# What Makes a Binder Fit This Helix-Turn-Helix Regulator?

## What surface does the binder cover?

It covers a patch of helices and connecting loops that is rich in positive charge, with greasy side chains set among the charges. The target is a helix-turn-helix transcriptional regulator from Gammaproteobacteria, and the binder is a small protein of 93 residues. Every structure and every effect described here is computed, and no experiment has confirmed any of them.

Target sequence: MRPECLTPFSEHWCVPTGDEVREIIRRTGLTGGQVAKKVGLTGNGASRTVRRWISGETDISYAIWGILCDIAGIQAIWREREGD

Starting binder sequence: SPHLSADEAMRILRRRFPRRLRAFARAIKKYAGVSEDEGIEQIRRVMERKLAEQGRIPSDQEVLDIAYDAAEEVLHERAGLPFADALDIPAHQ

Backbone model:
Amino acid sequence: MRPECLTPFSEHWCVPTGDEVREIIRRTGLTGGQVAKKVGLTGNGASRTVRRWISGETDISYAIWGILCDIAGIQAIWREREGD
Amino acid sequence: SPHLSADEAMRILRRRFPRRLRAFARAIKKYAGVSEDEGIEQIRRVMERKLAEQGRIPSDQEVLDIAYDAAEEVLHERAGLPFADALDIPAHQ
């Protein structure tokens, strides 16, 4: 997992690759449908949207990525590392 | 009732998406150790429950989406396999 994917949002944040998204989802232990629900996707096509992130066909948004990282046990990536 | 039955959904999958259905059955055979025919039956049973939850008749594409979810559920329940590892098939339809 590249550290550039785990930073506060800026021009230096790197969109995770499909394999990096796959790894984070693996750490959650959730099904694709469960992942979709956790990030607010609904309907029969919701898990297909997740599969497209895993394949790299579409880029995951920073906000959804941040939620997945948090579910996977990675500290809130949007927070600055200062005075905590 | 305006619901699509599991048998009707399976006919759609066999007609429209035979390679994907076969890929699901092969994955279940690989990880859960059951025959392809048994794997297809397990998918059908999970799809029956999911189809009963529909508020309208799903499109053929939605039937495939439901089949993906069913196959993932079978793999997760029978083999403890996370979705990310189980279905090494293209996300494209």
């Amino acid at each position: 997992m590249r550290p550039e994917c785990l930073t506060p949002f800026s021009e230096h944040w790197c969109v995770p690759t499909g394999d990096e998204v796959r790894e984070i989802i693996r750490r959650t232990g959730l099904t694709g449908g469960q992942v979709a629900k956790k990030v607010g996707l609904t309907g029969n096509g919701a898990s297909r949207t997740v599969r497209r992130w895993i394949s790299g066909e579409t880029d995951i948004s920073y906000a959804i990525w941040g939620i997945l990282c948090d579910i996977a046990g990675i500290q809130a990536i949007w927070r600055e590392r200062e005075g905590d | 009732s305006p619901h699509l039955s599991a048998d009707e959904a399976m006919r759609i999958l066999r007609r429209r998406f035979p390679r994907r259905l076969r890929a699901f059955a092969r994955a279940i055979k690989k990880y859960a150790g059951v025959s392809e025919d048994e794997g297809i039956e397990q998918i059908r049973r999970v799809m029956e429950r999911k189809l009963a939850e529909q508020g309208r008749i799903p499109s053929d594409q939605e039937v495939l989406d439901i089949a993906y979810d069913a196959a993932e559920e079978v793999l997760h329940e029978r083999a403890g396999l996370p979705f990310a590892d189980a279905l090494d098939i293209p996300a494209h339809q």

On the target, Arg22, Ile25 and Arg26 lie on one helix. Leu30 and Thr31 sit in a loop that leads to Gly32, Asn44 is in another loop, and Ser47, Arg48, Arg51 and Ile54 line a further helix. The starting binder meets them mostly with its helices 4 and 5. Asp65 forms salt bridges with Arg48 and Arg51, Asp85 forms one with Arg26, and Phe83 packs against Thr31, Gly32, Arg51 and Ile54.

Each candidate below modifies the best design so far. If it comes out ahead, all its substitutions are kept; if not, all are dropped.

## 1. Y68F, A84L and D85K

What happens when Tyr68 on helix 4 loses its hydroxyl, while Ala84 and Asp85 on helix 5 become leucine and lysine?

Prediction: the combined effect is negative. Phe68 still packs on target Arg51, as Tyr68 did. Leu84 reaches Ile25 and Ile54, but the backbone hydrogen bond from position 84 to Arg22 is gone. Lys85 gives up the salt bridge with Arg26, and a likely reason for the loss is that it puts positive charge beside target arginines.

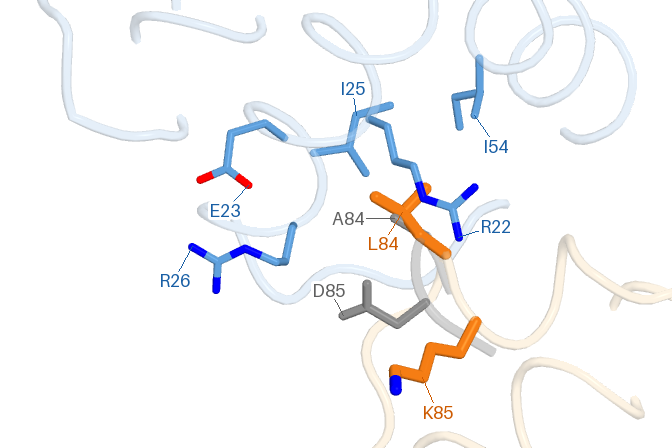
Close-up of A84L and D85K, with the old side chain gray, the new one orange and the target's Arg22, Glu23, Ile25, Arg26 and Ile54 in blue. Here and below, any dashes link polar atoms that lie close in one sampled model; the discussion ignores those that don't recur across predictions.

## 2. D65N, D69A and F83E

Can the binder give up two acids on helix 4 and gain one on helix 5, in place of Phe83?

Prediction: this candidate is expected to be a much weaker binder. In the best design so far, Asp65 bridges to Arg48 and Arg51, Asp69 hydrogen-bonds to Ser47, and Phe83 covers Thr31, Gly32, Arg51 and Ile54. The model settles on no reliable placement for the variant, so its new contacts are unknown. Losing negative charge opposite the arginines may contribute, but the three changes cannot be separated.

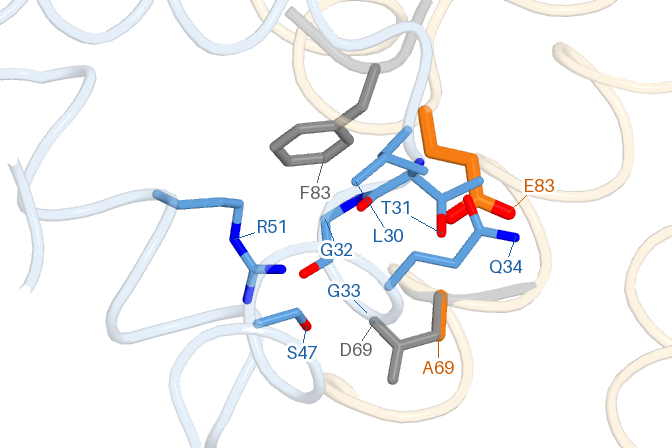
Close-up of F83E and D69A, laid onto the earlier design's pose, with the target's Leu30, Thr31, Gly32, Gly33, Gln34, Ser47 and Arg51.

## 3. E62Q, F83P and A91I

What if Glu62 becomes neutral, Phe83 becomes proline and Ala91 grows to isoleucine?

Prediction: strongly unfavorable. Before the change, Glu62 packs on Asn44, Phe83 spans the greasy part of the patch, and Ala91 near the end of helix 5 touches Arg51. Afterwards the binding pose is too uncertain to read. Proline has no aromatic ring to replace that of Phe83, which is one plausible factor among the three.

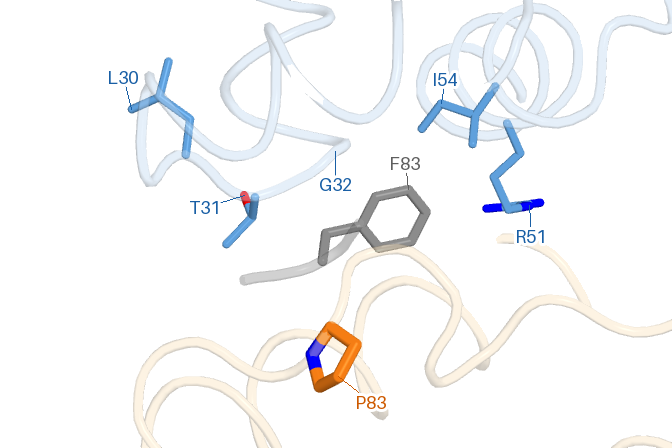
Close-up of F83P, laid onto the earlier design's pose, with the target's Leu30, Thr31, Gly32, Arg51 and Ile54.

## 4. Q54T and A84D

Does a shorter polar residue work at loop position 54, together with an acid at position 84?

Prediction: the modelled interaction gets weaker. Gln54 had been hydrogen-bonding to Asn44, and Ala84 had been resting against Arg22 and Arg26. An acid near two arginines sounds attractive, yet the model gives no trustworthy pose, so whether Asp84 ever meets them cannot be said. The contacts leave this result unexplained.

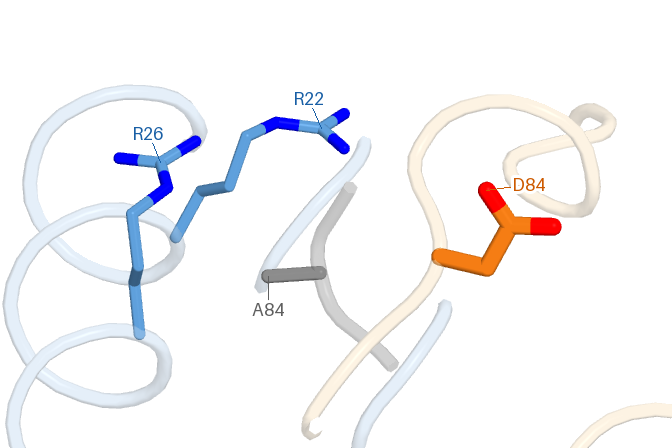
Close-up of A84D, laid onto the earlier design's pose, with the target's Arg22 and Arg26.

## 5. Q61Y and H76N

Would a tyrosine at position 61 and an asparagine at position 76, both on helix 4, serve better than glutamine and histidine?

Prediction: this candidate comes out behind. Gln61 packs on Arg48, whereas Tyr61 finds no lasting partner on the target. Asn76 keeps the contact with Thr31 that His76 made. The visible loss is therefore at position 61, where the bulkier ring may fit poorly.

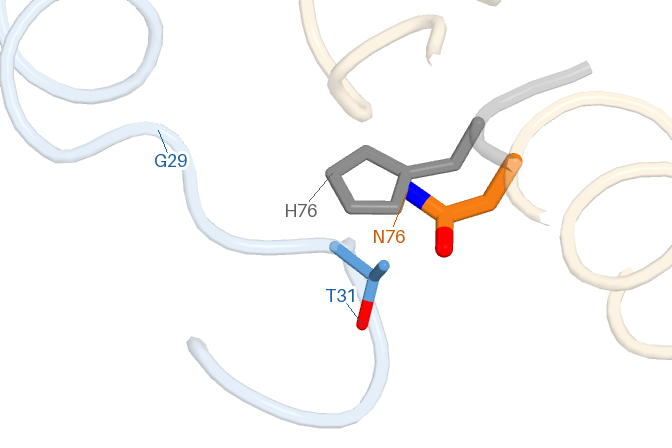
Close-up of H76N, with the target's Gly29 and Thr31.

## 6. E62L and D65E

Glu62 becomes greasy, and Asp65 keeps its charge but grows longer. Is charge alone enough at position 65?

Prediction: the effect is negative, and large. Asp65 had paired with Arg48 and Arg51 while Glu62 lay against Asn44. With both replaced, no dependable pose emerges. Glutamate carries the same charge as aspartate, so the extra length may matter, though E62L could equally be responsible.

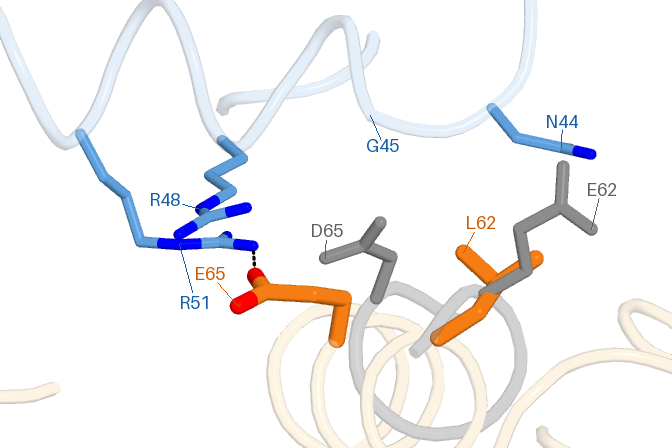
Close-up of D65E and E62L, with the target's Asn44, Gly45, Arg48 and Arg51.

## 7. E62T and D69A

What if helix 4 loses two acids, Glu62 to threonine and Asp69 to alanine?

Prediction: a much weaker binder is expected. Asp69 had a hydrogen bond to Ser47, which alanine's side chain cannot make, and this is a reasonable partial explanation. Glu62 had packed on Asn44. The variant's own pose is not confident, so what Thr62 does remains open.

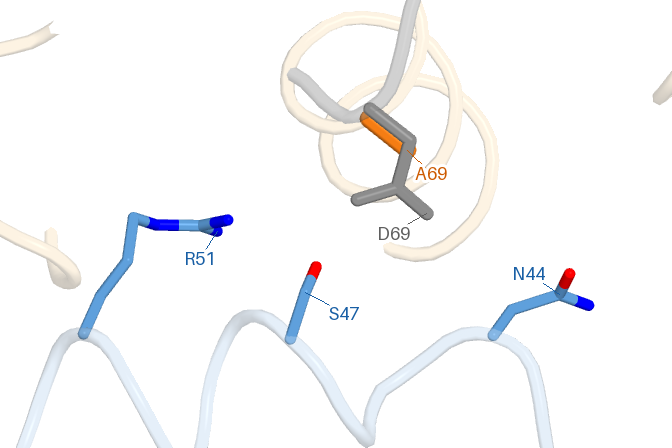
Close-up of D69A, with the target's Asn44, Ser47 and Arg51.

## 8. K50M and F83H

Lys50 on helix 3 becomes methionine, and Phe83 becomes histidine. Can a smaller, more polar ring take over from phenylalanine?

Prediction: the modelled interaction gets far stronger, and both substitutions are carried forward. Position 50 has no steady target contact before or after. His83 packs on Leu30 and Thr31, giving up Gly32, Arg51 and Ile54, while Leu87 now reaches Gly32 and Asp88 reaches Arg51. His76 loses Thr31. Perhaps the smaller ring leaves room for its helix 5 neighbors, but K50M was never tested apart.

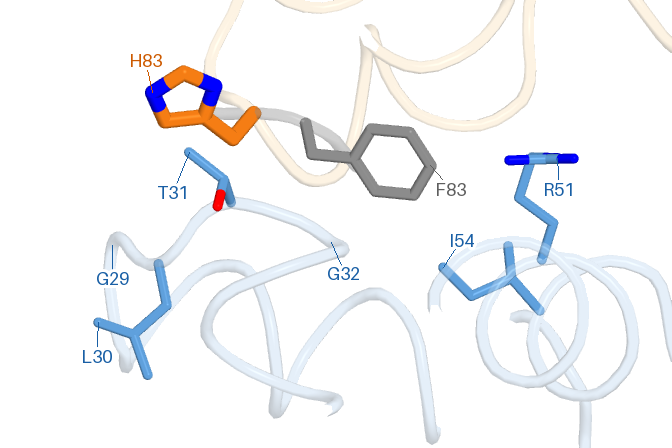
Close-up of F83H, with the target's Gly29, Leu30, Thr31, Gly32, Arg51 and Ile54.

## 9. P58W, E62D and E72P

Can a large aromatic in the loop at position 58 add contact while Glu62 shortens and Glu72 becomes proline?

Prediction: strongly unfavorable. Trp58 does pack on Asn44, and Asp62 adds a hydrogen bond to the same residue. Against that, Glu72 had packed on Thr31 and hydrogen-bonded to the backbone of Gly32, and Pro72 does neither. Gln54, Gln61 and Ile66 also lose their contacts. Proline has no side-chain group for hydrogen bonding, which probably hurts here.

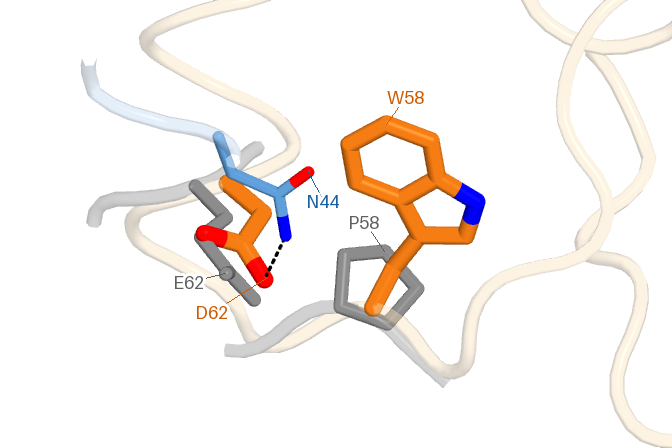
Close-up of E62D and P58W, with the target's Asn44.

## 10. G55K, P82G and H83Y

Does tyrosine improve on His83 when loop positions 55 and 82 change to lysine and glycine?

Prediction: this candidate falls far behind, and the whole pose shifts. Tyr83 packs on Ile25 and Ile54 and gains a backbone-to-backbone hydrogen bond with Leu30. Asp85 gains a salt bridge with Arg22. Ala84, however, loses its backbone hydrogen bond to Arg22 and its packing on Ile25 and Arg26. Lys55 touches nothing steadily, and Gly82 makes only faint contact. With the pose moved, no single substitution can be blamed.

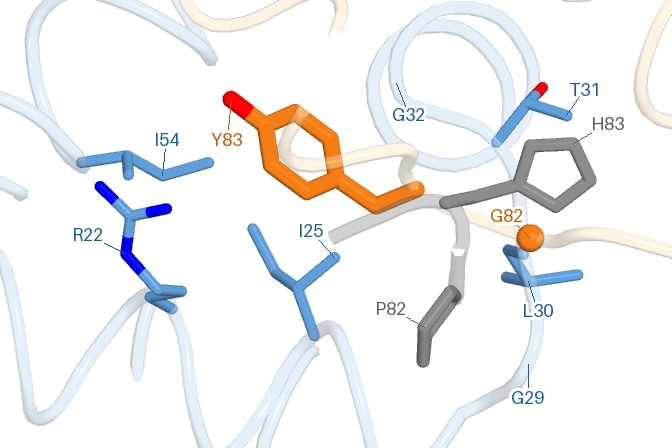
Close-up of H83Y and P82G, with the target's Arg22, Ile25, Gly29, Leu30, Thr31, Gly32 and Ile54.

## 11. H83P and A84S

Is proline acceptable in place of His83, with a small polar serine next to it?

Prediction: the effect is negative by a wide margin. Pro83 packs on the same Leu30 and Thr31 as His83, and Ser84 keeps the backbone hydrogen bond to Arg22 while swapping Ile25 and Arg26 for Arg22. The damage shows further along helix 5, where Leu87 loses Gly32 and Ile54 and Asp88 loses Arg51. Gains by His76 and Pro82 do not offset this in the prediction.

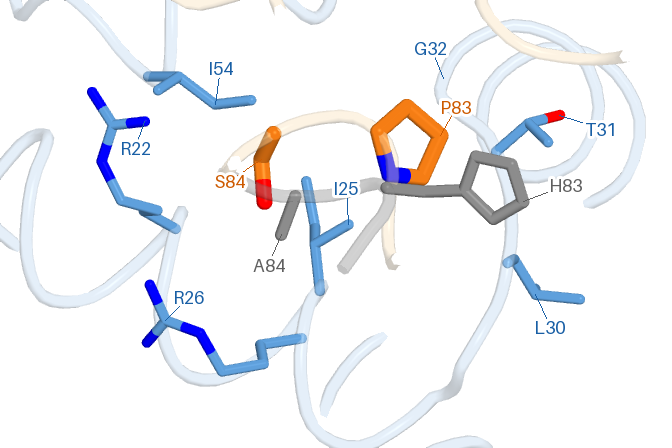
Close-up of H83P and A84S, with the target's Arg22, Ile25, Arg26, Leu30, Thr31, Gly32 and Ile54.

## 12. Q54H and Q61I

What do the two glutamines contribute, if one becomes histidine and the other isoleucine?

Prediction: a far weaker interaction is modelled. His54 no longer holds the hydrogen bond to Asn44, and Ile61 only grazes Asn44 and Arg48. Asp65 and Ile66 also drop their packing on Asn44. Isoleucine has no polar group to offer this polar, charged corner, which may be part of the cause.

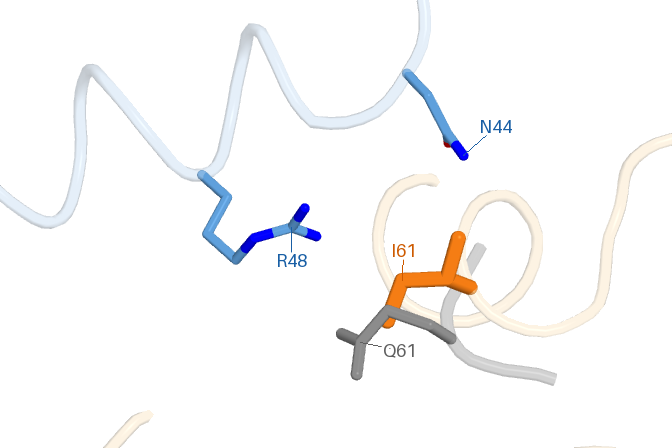
Close-up of Q61I, with the target's Asn44 and Arg48.

## 13. L87A and D88N

How much does helix 5 rely on a large greasy residue at position 87 and an acid at position 88?

Prediction: the pair is computed to be very unfavorable. Leu87 packs on Gly32, Arg51 and Ile54, while Ala87 leaves only light contact with the last two. Asn88 hydrogen-bonds to the backbone of Arg51 but lacks the salt bridge that Asp88 makes with Arg22. Lost greasy surface at position 87 is a likely contributor, though the two changes came together.

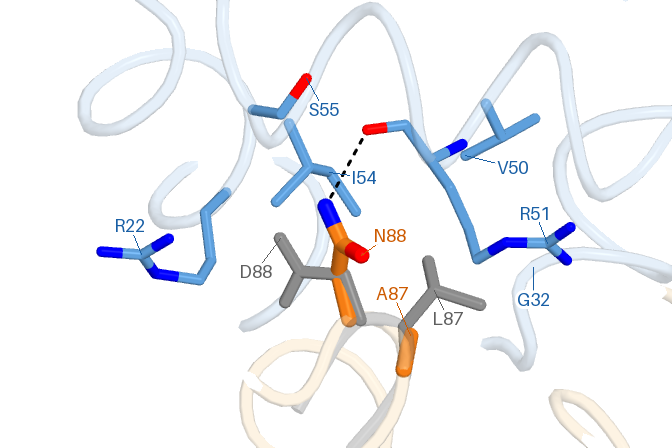
Close-up of D88N and L87A, with the target's Arg22, Gly32, Val50, Arg51, Ile54 and Ser55.

## 14. D88A, P90V and Q93L

What if Asp88 is cut back to alanine, while Pro90 and Gln93 near the chain end become valine and leucine?

Prediction: this candidate comes out ahead, by a plain margin, and its three substitutions join K50M and F83H. The salt bridge from position 88 to Arg22 disappears, although Ala88 still packs on that arginine. Leu87 now reaches Ile25, and Ala91 packs on Arg51 and Ile54. Val90 adds little contact and Leu93 none that is steady. The extra greasy packing may outweigh the lost charge pair, but credit belongs to the set.

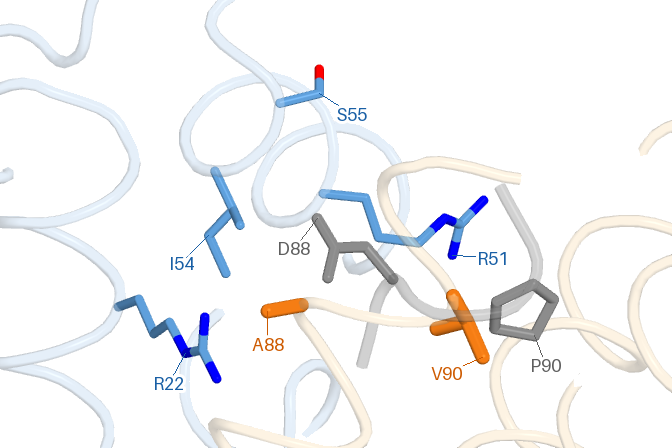
Close-up of D88A and P90V, with the target's Arg22, Arg51, Ile54 and Ser55.

## 15. R56L, Y68W and A88L

If a small greasy residue sits at position 88, would a larger one be better, alongside tryptophan at position 68 and leucine at loop position 56?

Prediction: a much weaker binder is expected. Leu88 keeps Arg22 and adds Ile54, and Trp68 still packs on Arg51. Yet Asp65 loses its packing on Arg48, and His92 loses Ile54. Position 56 makes no steady contact in either design. Added bulk may be crowding the neighbors, but which residue does so is unclear.

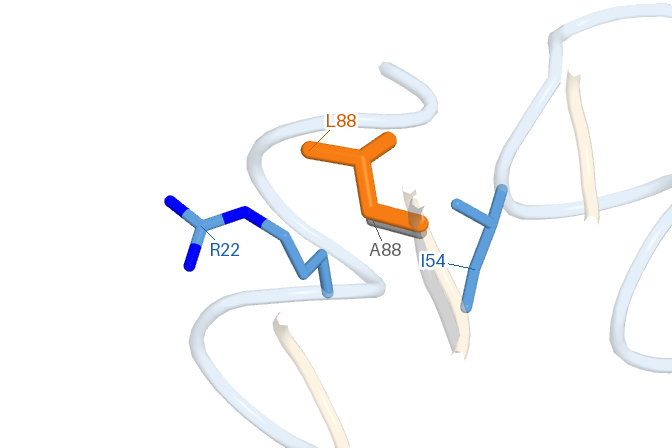
Close-up of A88L, with the target's Arg22 and Ile54.

## 16. E62S and E72Y

Can tyrosine replace Glu72 on helix 4 while Glu62 shrinks to serine?

Prediction: strongly unfavorable. Tyr72 still packs on Thr31 but loses the hydrogen bond to the backbone of Gly32. Ser62 keeps its place against Asn44 and even adds a hydrogen bond, and His83 gains one to the backbone of Leu30. Elsewhere, Ala84 loses Ile25 and Leu87 loses Arg51. The missing bond at Gly32 probably counts, as one loss among several.

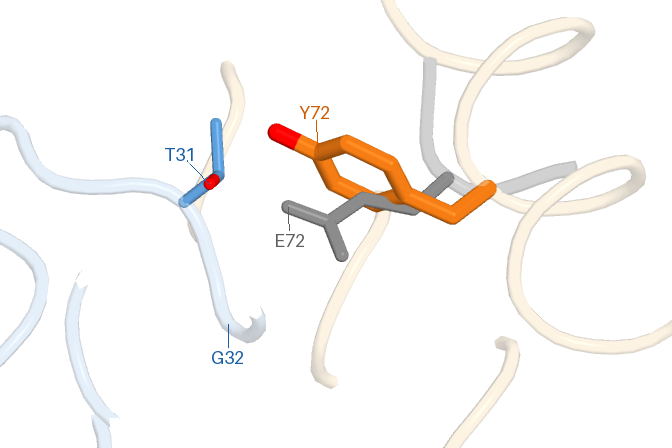
Close-up of E72Y, with the target's Thr31 and Gly32.

## 17. Q61H, E62I and D65N

Does helix 4 still work if two acids become neutral and Gln61 becomes histidine?

Prediction: no real change either way, so the best design so far stays. His61 loses Arg48, and Ile62 packs on Asn44 as Glu62 did. Asn65 gives up the salt bridges with Arg48 and Arg51 but hydrogen-bonds to Ser47, Arg51 and the backbone of Asn44. Those new bonds may compensate for the lost charge.

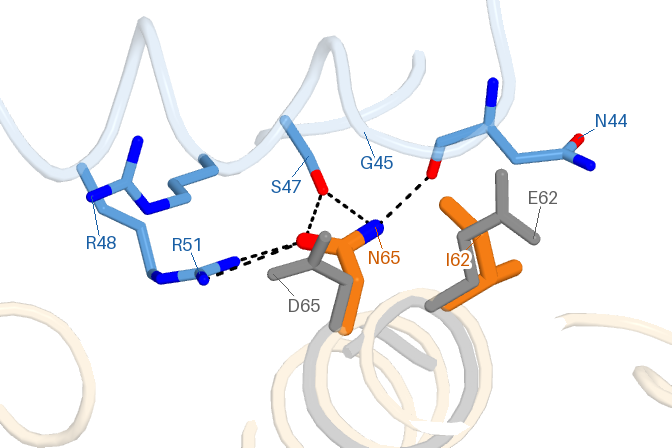
Close-up of D65N and E62I, with the target's Asn44, Gly45, Ser47, Arg48 and Arg51.

## 18. Q61R, D85Y and A91I

What follows from a positive charge at position 61, an aromatic at position 85 and extra bulk at position 91?

Prediction: the effect is negative and large. In the best design so far, Gln61 packs on Arg48, Asp85 has a salt bridge with Arg22, and Ala91 nestles against Arg51 and Ile54. No confident pose replaces this arrangement. Tyrosine cannot supply the negative charge of Asp85, a probable but unproven part of the loss.

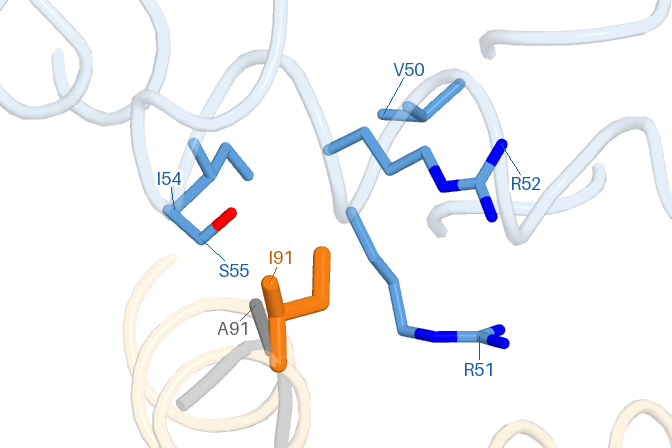
Close-up of A91I, laid onto the earlier design's pose, with the target's Val50, Arg51, Arg52, Ile54 and Ser55.

## 19. Q61R, D69N and H92M

Is arginine at position 61 any easier to accept beside D69N on helix 4 and H92M on helix 5?

Prediction: the modelled interaction gets weaker. Arg61 packs on Arg48 but brings like charge close to both Arg48 and Arg51. Asn69 keeps the hydrogen bond to Ser47 and loses the salt bridge with Arg51. Met92 holds Ser55 but not Ile54, and Leu87 lets go of Ile25. Poorer charge matching is the likeliest reason.

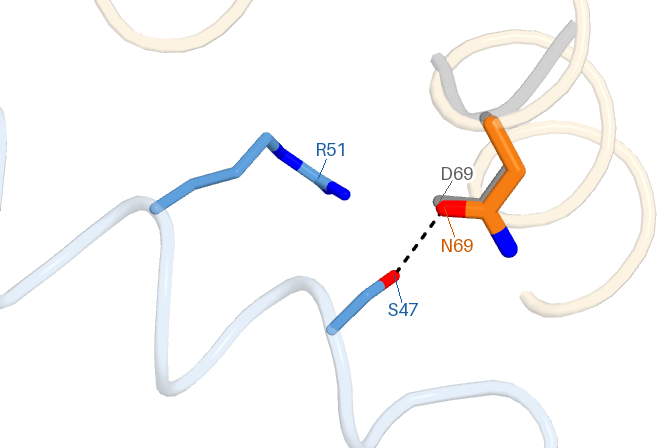
Close-up of D69N, with the target's Ser47 and Arg51.

## Which design finishes best?

The best overall is the candidate that added D88A, P90V and Q93L to K50M and F83H. It is predicted to bind far more strongly than the starting design, through a confidently modelled interface.

Final binder sequence: SPHLSADEAMRILRRRFPRRLRAFARAIKKYAGVSEDEGIEQIRRVMERMLAEQGRIPSDQEVLDIAYDAAEEVLHERAGLPHADALAIVAHL

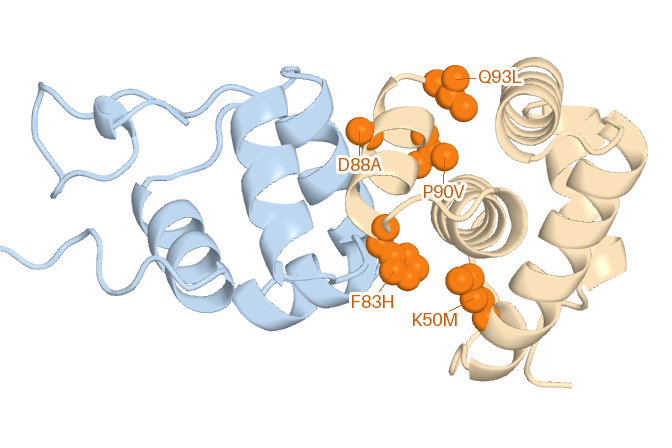
The whole final complex, with the target pale blue, the binder pale orange and the side chains that differ from the start shown as orange spheres.

## What does this target want from a binder?

The predictions favor acids on helix 4 facing the target's arginines and polar groups. Asp69 pairs with Ser47 and Arg51, and Glu72 holds the backbone of Gly32; every candidate that replaced either one fell behind, always with other changes present. Asp65 bridges Arg48 and Arg51, but asparagine held level there in one combination, so its charge is not clearly essential. Position 62 also accepted isoleucine in that candidate.

Along helix 5, they favor a compact, mostly greasy face: His83 against Thr31, Leu87 among Ile25, Gly32, Arg51 and Ile54, and small alanines at positions 84, 88 and 91. Larger residues at those alanine positions appeared only in losing combinations. Asp85 adds a useful charge pair with Arg22.

What to avoid, on this evidence, is positive charge at positions 61 and 85, proline at positions 72 and 83, and the loss of leucine at position 87. Most of these substitutions were tried in company, so each is a lead to test singly rather than a settled rule.